User: The target is a winged helix-turn-helix transcriptional regulator from Ignisphaera aggregans.

Target sequence: MGVGSKRLLKLLSNVGTEFSFNDLLNISGLSSSTLRKYVKELVGMGYIVEKNGRYVISEKAKLVLEGEKLGHKIVSRDAAYLFTDEKGLPLPLVIDSVEKLYIAVRYGFVSSEIVIEHITRGYLTKWLSEVLGAHILAKHISNTKNIEEILKILEEYIGYHVQTTR

Starting minibinder: MDDLRKKYIEKIENFAEKIKKYMSKMSEEEKIELWRLLEKLIDLVRDNPEDSLDIIESFIKKIINQ

The predicted pose of the binder on its target:
Amino acid sequence: MGVGSKRLLKLLSNVGTEFSFNDLLNISGLSSSTLRKYVKELVGMGYIVEKNGRYVISEKAKLVLEGEKLGHKIVSRDAAYLFTDEKGLPLPLVIDSVEKLYIAVRYGFVSSEIVIEHITRGYLTKWLSEVLGAHILAKHISNTKNIEEILKILEEYIGYHVQTTR
Amino acid sequence: MDDLRKKYIEKIENFAEKIKKYMSKMSEEEKIELWRLLEKLIDLVRDNPEDSLDIIESFIKKIINQ
Repeated sequence: MGVGSKRLLKLLSNVGTEFSFNDLLNISGLSSSTLRKYVKELVGMGYIVEKNGRYVISEKAKLVLEGEKLGHKIVSRDAAYLFTDEKGLPLPLVIDSVEKLYIAVRYGFVSSEIVIEHITRGYLTKWLSEVLGAHILAKHISNTKNIEEILKILEEYIGYHVQTTR
Repeated sequence: MDDLRKKYIEKIENFAEKIKKYMSKMSEEEKIELWRLLEKLIDLVRDNPEDSLDIIESFIKKIINQ
């Protein structure tokens, strides 16, 4: 995504969930031709959706925008998340950020079954929303039981793209 | 900063050489020990804002999956 399209996406956080092309002209200060280019890029990437001559911010865009604010946030160790083992005892894996959550899940420091259980029971999602303030992330995580989908959501949130080969 | 980062990289490399296992074969206790080392490296990388998660993952892949 180009620099201009990324700037426009960030402006959407201040406009509301539905808007017109003219609304974007007013807030962006761009020419009509430049704005049309960036709007086309955002539509093509799935960040906004054209609906009845207007545009609606997508869930994908909400996730990325929250991730720009919170994807690298670190909480104190006293507020960090602790997974539990099968017996309900805390694992000594201090999760103070979405980045550490990602590593713990990605590399199997916590089993997929425990991760899904903590989502299903609401423990992880409550911590994400109430402690980290990551309400959009918590919503997206709560809607899936697929660990690969969870990893993809976390990657997008923190702005990380997994390298397939080196 | 580079000296401290090097120290924890060396500790992780020594751990990997001692264990000589893929991550999937490690015991819970071994995973916890590795996590404690990685936690410090992750924190040190974040204190250098030039660094990205790519650097952390590159070290993990080099050490754990060899």

Reply: Every structure and binding outcome discussed here is a computed prediction, not a measurement.

User: The starting design is our template. Its Lys61, in helix 3, sits near the target's like-charged Arg106. What does lysine 61 to threonine do?

Reply: The modelled interaction gets weaker, and the binder has no reliable placement. Removing a repulsion might be expected to help, so the contacts don't explain this. The template stays.

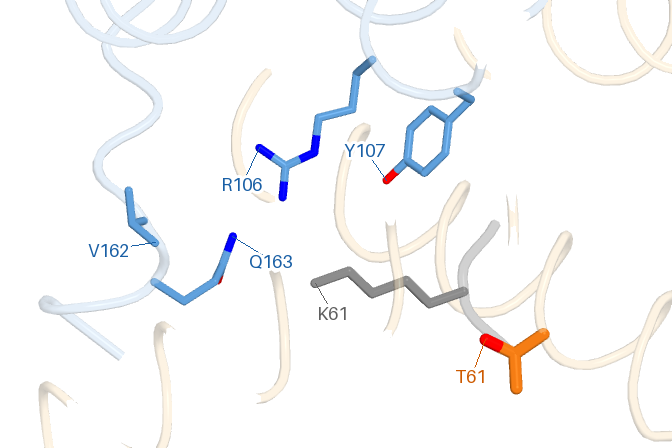
Lysine 61 to threonine near the target's Arg106 and Tyr107, with the old side chain gray, the new one orange and target residues blue. Dashes in these pictures mark polar contacts in a single prediction; only those that persist from model to model count as bonds in the text.

User: What about isoleucine 63 to valine, in helix 3? Ile63 has no steady target contact.

Reply: This also weakens the modelled interaction and leaves the pose uncertain. The smaller side chain may support the binder's own fold less well.

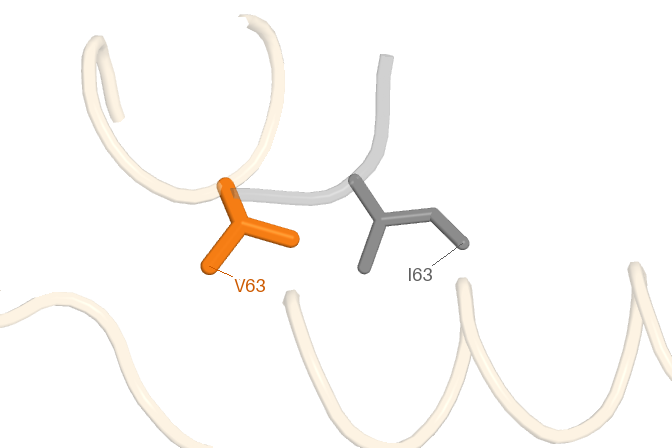
Isoleucine 63 to valine, with no target residue close enough to draw.

User: Take isoleucine 32 to threonine, arginine 36 to lysine and leucine 53 to valine together. In helix 2, Ile32 rests on the target's Pro92, which Arg36 grazes. Leu53, in helix 3, meets the target's Ile103, Ile158 and Tyr160.

Reply: The modelled interaction is weaker, with no dependable pose. Shrinking two hydrophobic side chains plausibly costs packing, but no single mutation can be blamed.

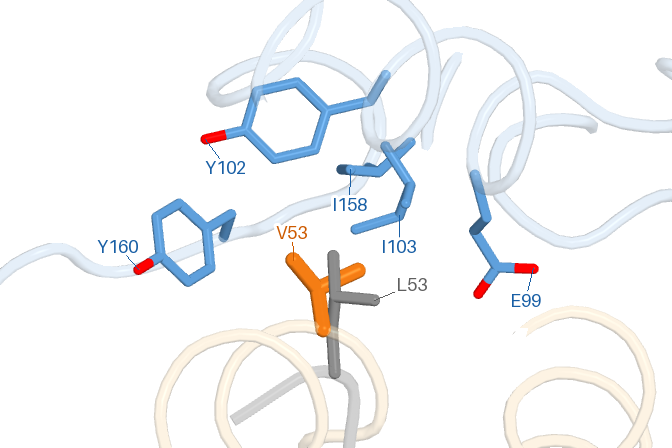
Leucine 53 to valine beside the target's Ile103, Ile158 and Tyr160.

User: And glutamate 57 to histidine? This helix 3 residue forms a salt bridge with the target's Arg106, and both packs and hydrogen bonds with its Tyr107 and Tyr160.

Reply: Again the modelled interaction weakens, and no convincing pose emerges. Histidine lacks the negative charge that probably helps anchor the starting pose.

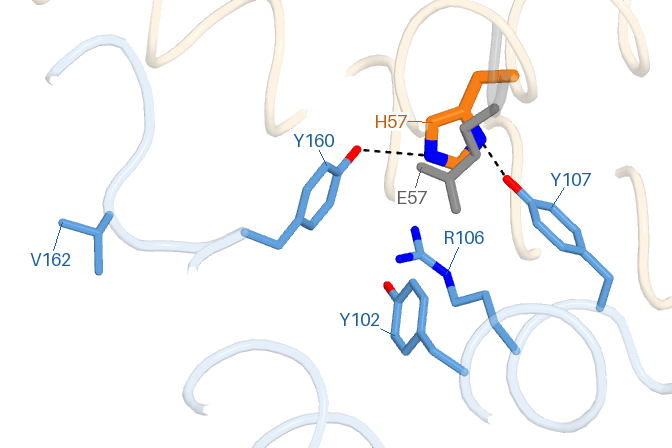
Glutamate 57 to histidine near the target's Arg106, Tyr107 and Tyr160.

User: How does glutamate 57 to lysine fare against those same partners?

Reply: It too gives a weaker modelled interaction and an unsettled pose. Lysine would put a positive charge by the target's Arg106, and both replacements suggest this template needs the acid. The starting design remains the template.

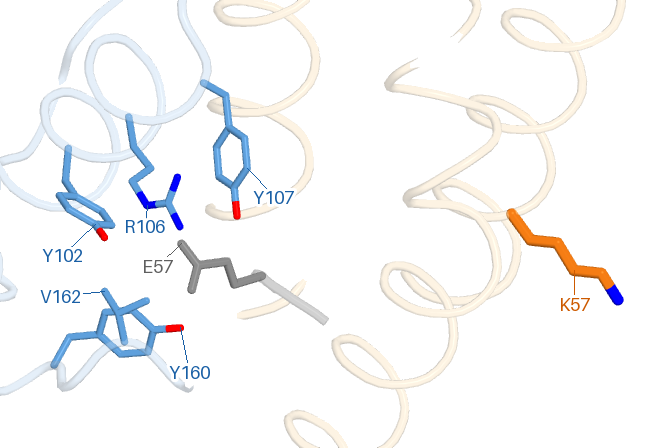
Glutamate 57 to lysine, laid onto the earlier pose near the target's Arg106, Tyr107 and Tyr160.

User: Consider isoleucine 9 to methionine with glutamate 13 to phenylalanine. Neither helix 1 residue touches the target consistently.

Reply: The modelled interaction gets stronger, and this design becomes the template. Met9 lies against the target's Glu99 and Tyr160. Phe13 packs among the target's Tyr102, Ile103, Ile158 and Tyr160, and its backbone hydrogen bonds to Tyr107.

The pose shifts, bringing the binder's Ala16 and Glu17 onto the target's Tyr107, with Glu17 also pairing with Arg106. Binder Lys31, Glu39 and Leu53 lose their respective contacts with the target's Gly108, Arg77 and Ile158. An aromatic ring likely suits this hydrophobic patch better than a carboxylate, though neither mutation is isolated.

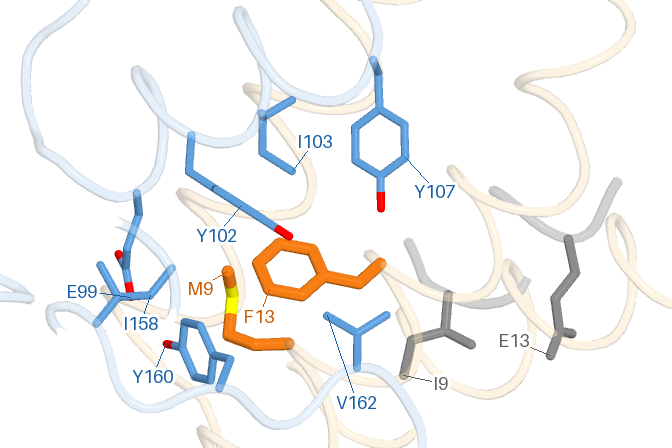
Glutamate 13 to phenylalanine and isoleucine 9 to methionine near the target's Tyr102, Ile103 and Tyr160, with the old binder laid onto the new pose.

User: What of glutamate 17 to aspartate with isoleucine 42 to phenylalanine? Glu17 engages the target's Arg106 and Tyr107, while Ile42, in helix 2, leans on the target's Lys100.

Reply: The pair makes the modelled interaction weaker, so the template stands. Asp17 keeps the same contacts, Phe42 additionally reaches the target's Ile103, and the binder's Glu39 regains its salt bridge. However, Met9 leaves the target's Tyr160, perhaps reflecting a less favorable seating of helix 1.

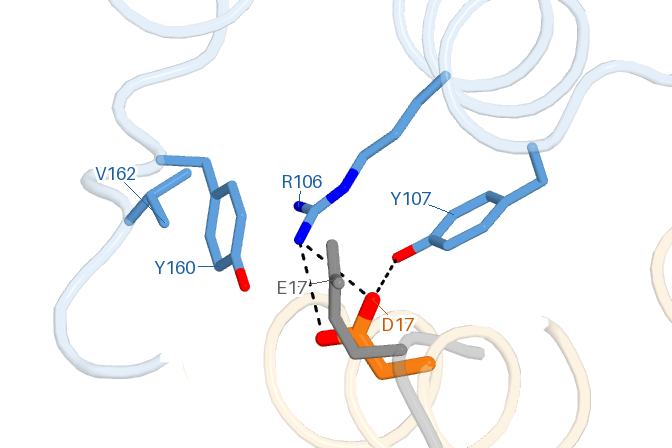
Glutamate 17 to aspartate beside the target's Arg106 and Tyr107.

User: Now lysine 6 to tryptophan and lysine 20 to leucine, both in helix 1. These lysines lie against the target's Tyr160 and Tyr107, respectively.

Reply: The modelled interaction gets far weaker, with no trustworthy pose, and both are discarded. Long, flexible, positively charged side chains may suit these tyrosine rings better than bulky or branched hydrophobic ones.

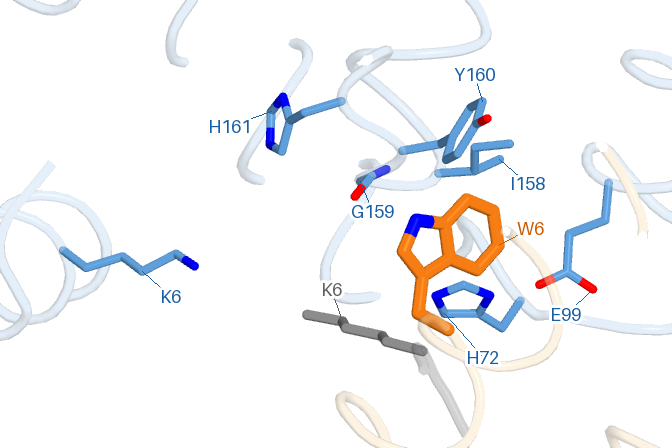
Lysine 6 to tryptophan near the target's His72, Glu99 and Tyr160.

User: Suppose we combine methionine 9 to isoleucine, glutamate 39 to aspartate and isoleucine 42 to valine. Met9 touches the target's Glu99 and Tyr160. In helix 2, Glu39 forms a salt bridge with the target's Lys100, which Ile42 also contacts.

Reply: A weaker modelled interaction results, and the template holds. Ile9 reaches only the target's Glu99, and Val42 stays on Lys100. Asp39 pairs with the target's Arg77 and Lys100 but approaches its negative Asp96. That repulsion or the lost tyrosine packing could be responsible.

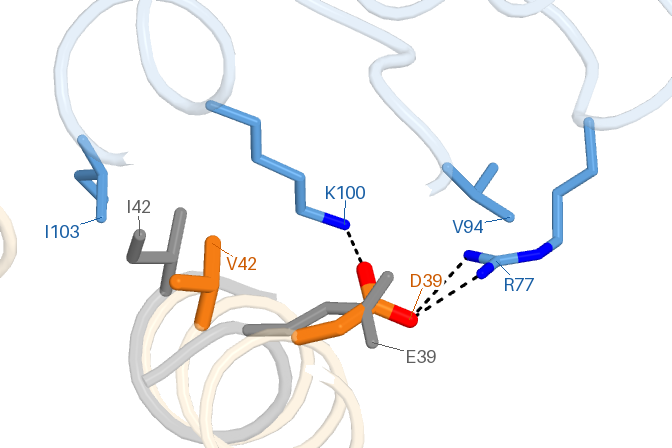
Glutamate 39 to aspartate and isoleucine 42 to valine near the target's Arg77 and Lys100.

User: What about aspartate 2 to serine, lysine 6 to arginine and arginine 46 to histidine? Asp2, in a loop, has no steady partner, and Lys6 touches the target's Tyr160. Arg46, in helix 2, packs on the target's Ile74, forms salt bridges with Asp96 and Glu99, hydrogen bonds to Ser97 and sits near the like-charged Lys100.

Reply: Together they strengthen the modelled interaction, giving a new template. Ser2 remains unengaged. Arg6 keeps the tyrosine contact and hydrogen bonds to the target's Gly159 backbone, although it nears the target's own Lys6. His46 retains only the Ile74 contact, while the binder's Glu39 pairs with the target's Arg77 again. The new bonds and relief from Lys100 repulsion may outweigh the lost salt bridges, but the credit cannot be divided.

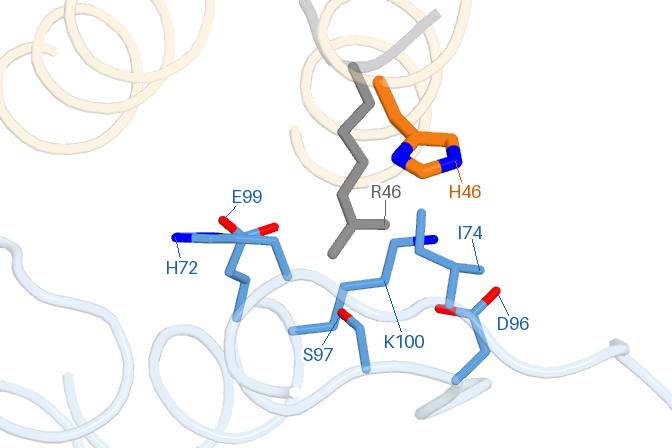
Arginine 46 to histidine among the target's Ile74, Asp96, Glu99 and Lys100.

User: And glutamate 17 to proline alone? Glu17 has a salt bridge to the target's Arg106, a hydrogen bond to Tyr107, and packing against Tyr107 and Val162.

Reply: The modelled interaction grows stronger, and Pro17 joins the template, although it only brushes the target's Arg106. The binder's Glu10 now packs on the target's His161 and hydrogen bonds to its backbone. The backbone bond to the target's Tyr107 passes from Phe13 to Ile12, and Glu39 stops packing on the target's Lys100. Proline often disrupts helices, and here it may reshape helix 1 into a better fit.

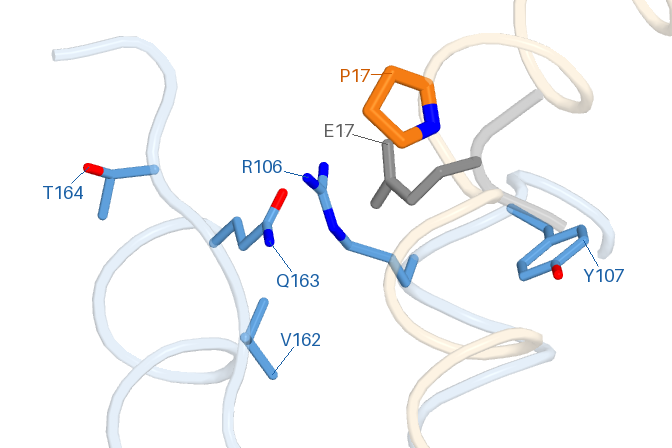
Glutamate 17 to proline near the target's Arg106, Tyr107 and Val162.

User: Take isoleucine 19 to glutamate with leucine 34 to alanine. Ile19, in helix 1, contacts the target's Tyr107, and Leu34, in helix 2, its Phe109.

Reply: This time the modelled interaction weakens, so neither is kept. Glu19 has no steady partner, while Ala34 still touches the target's Phe109. The binder's Phe15 and Phe59 now meet the target's Tyr107, but apparently cannot make up for the lost hydrophobic bulk.

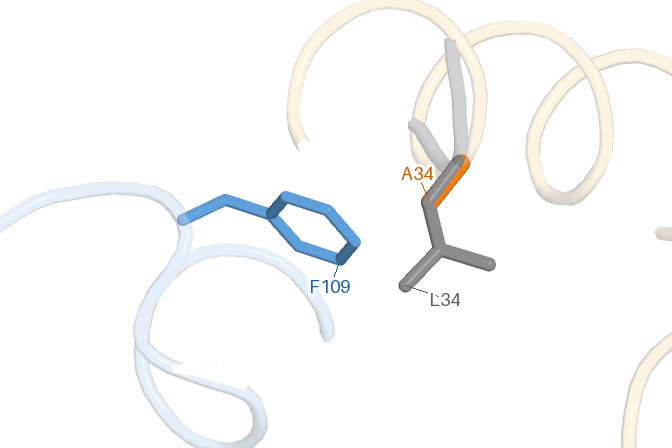
Leucine 34 to alanine beside the target's Phe109.

User: How about arginine 5 to tyrosine with isoleucine 42 to valine? Arg5, in helix 1, has no consistent contact, and Ile42 rests on the target's Lys100.

Reply: The modelled interaction comes out weaker, leaving the template unchanged. Tyr5 hydrogen bonds to the target's His72 and Glu99, and Val42 keeps its contact. But binder Met1 leaves the target's Tyr160, Glu10 and Asn14 each lose a contact with its His161, and Glu39 nears its Asp96. The new bonds may draw helix 1 out of position.

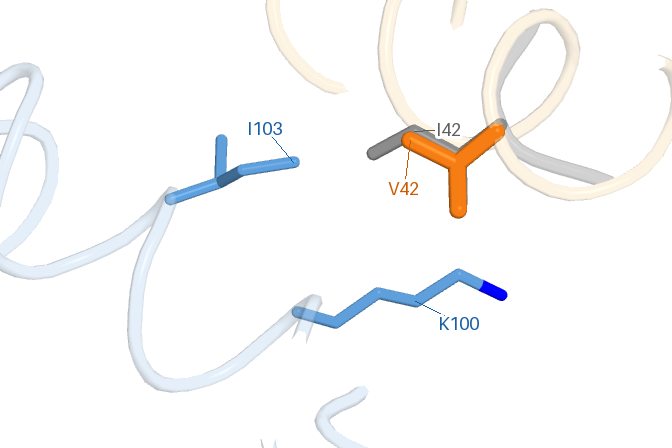
Isoleucine 42 to valine near the target's Lys100 and Ile103.

User: What if arginine 5 to tyrosine comes with proline 17 to lysine instead? Arg5 is unengaged, and Pro17 just grazes the target's Arg106.

Reply: The modelled interaction becomes much weaker, and the template stays. Tyr5 again meets the target's His72 and Glu99, and Lys17 lies on its Tyr107. Binder Met1 loses the target's Tyr160, and Glu10 loses both contacts with His161. Those Glu10 contacts arrived with proline, so its removal may deepen the drop, though Tyr5 clouds the comparison.

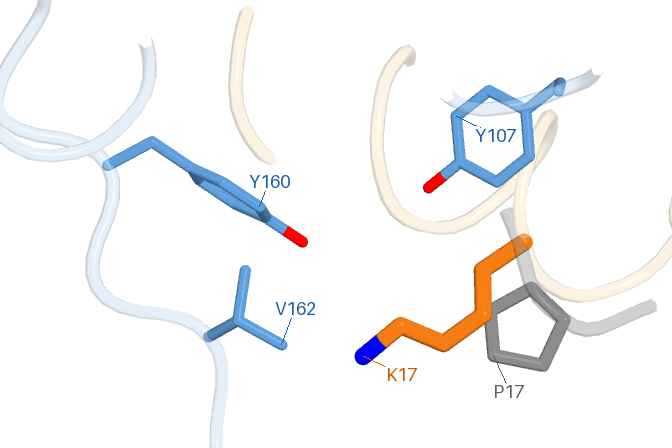
Proline 17 to lysine near the target's Tyr107 and Val162, with the old binder laid onto the new pose.

User: Consider glutamate 10 to methionine with isoleucine 42 to phenylalanine. Glu10 packs on the target's Tyr160 and His161 and bonds to the latter's backbone, while Ile42 touches its Lys100.

Reply: That weakens the modelled interaction greatly, and neither carries forward. Both replacements keep the packing, but Met10 loses the hydrogen bond. Binder Asn14 also loses its bond to the target's His161, and Met9 and His46 lose contacts with its Glu99. Position 10 probably needs a hydrogen bond acceptor, although Phe42 may share the blame.

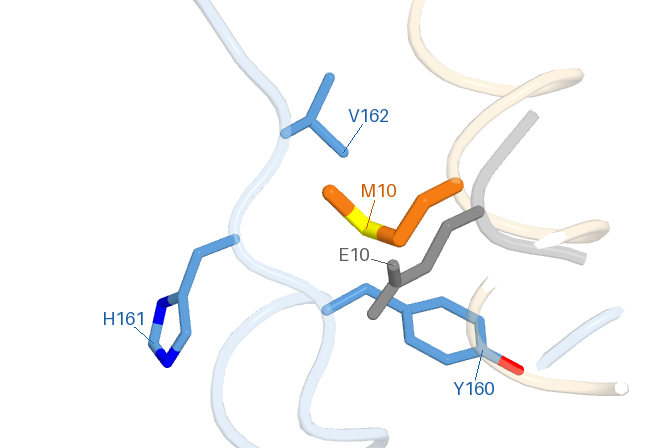
Glutamate 10 to methionine beside the target's Tyr160 and His161.

User: And methionine 1 to phenylalanine with glutamate 39 to methionine? Met1, in the opening loop, touches the target's His72 and Tyr160, and Glu39 pairs with its Arg77.

Reply: The modelled interaction gets weaker, so the template is retained. Phe1 finds no steady partner, and Met39 trades the salt bridge for packing on the target's Lys100 and Ile103. Binder Met9, Asn14 and Ile42 each lose a contact too. The added packing seems a poor exchange for these losses.

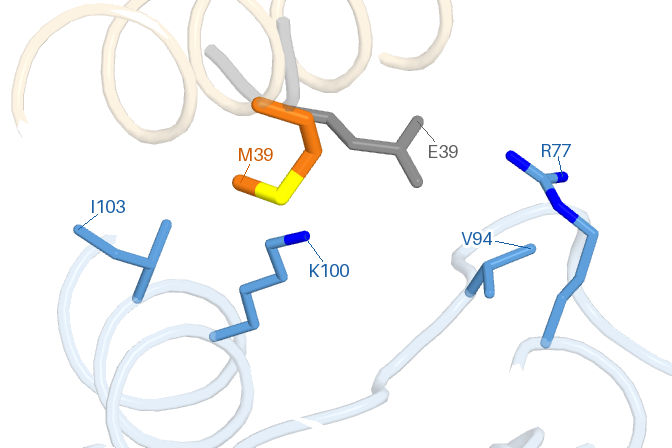
Glutamate 39 to methionine near the target's Arg77, Lys100 and Ile103.

User: Which design is best overall?

Reply: The template carrying Ser2, Arg6, Met9, Phe13, Pro17 and His46. Its modelled interaction is far stronger than the starting design's, and its interface is confidently predicted.

Final sequence: MSDLRRKYMEKIFNFAPKIKKYMSKMSEEEKIELWRLLEKLIDLVHDNPEDSLDIIESFIKKIINQ

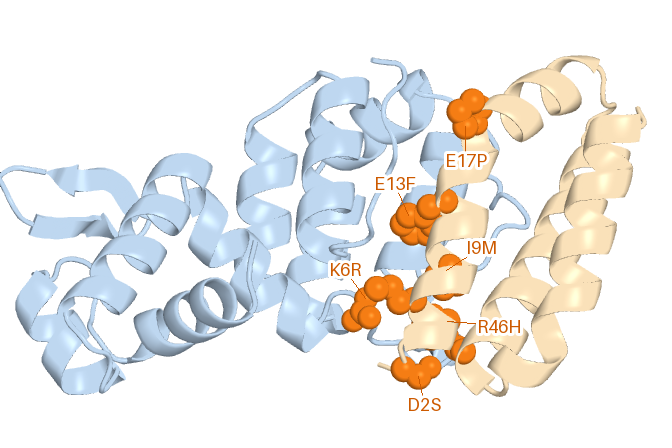
The whole final complex, with the target pale blue, the binder pale orange and side chains that differ from the start as orange spheres.

User: What does this target want from a binder?

Reply: The predictions favor an interface carried by helices 1 and 2, with helix 3 no longer prominent. On helix 1, they favor aromatic Phe13 among the target's Tyr102, Ile103, Ile158 and Tyr160, with long, flexible Met9 and Arg6 against Tyr160. Binder Glu10 and Asn14 supply hydrogen bonds to the target's His161 backbone, and Pro17 appears to help position this stretch. Binder Ile19 and Lys20 cover the target's Tyr107.

On helix 2, they favor hydrophobic Leu34, Trp35 and Leu38 around the target's Phe109, with Trp35 also reaching Leu93, Ile95 and Ala104. The acidic Glu39 and Asp43 meet the target's Arg77 and Lys100, with medium-sized Ile42 against Lys100 and His46 against Ile74.

They disfavor shrinking the hydrophobic contacts, putting aromatics at binder positions 1, 5, 6 or 42, and replacing the acids at 10 and 39 with methionine, though all that evidence comes from combined mutations. Above all, they disfavor gaining a local contact at the expense of helix 1's hold on the target's Tyr160 and His161.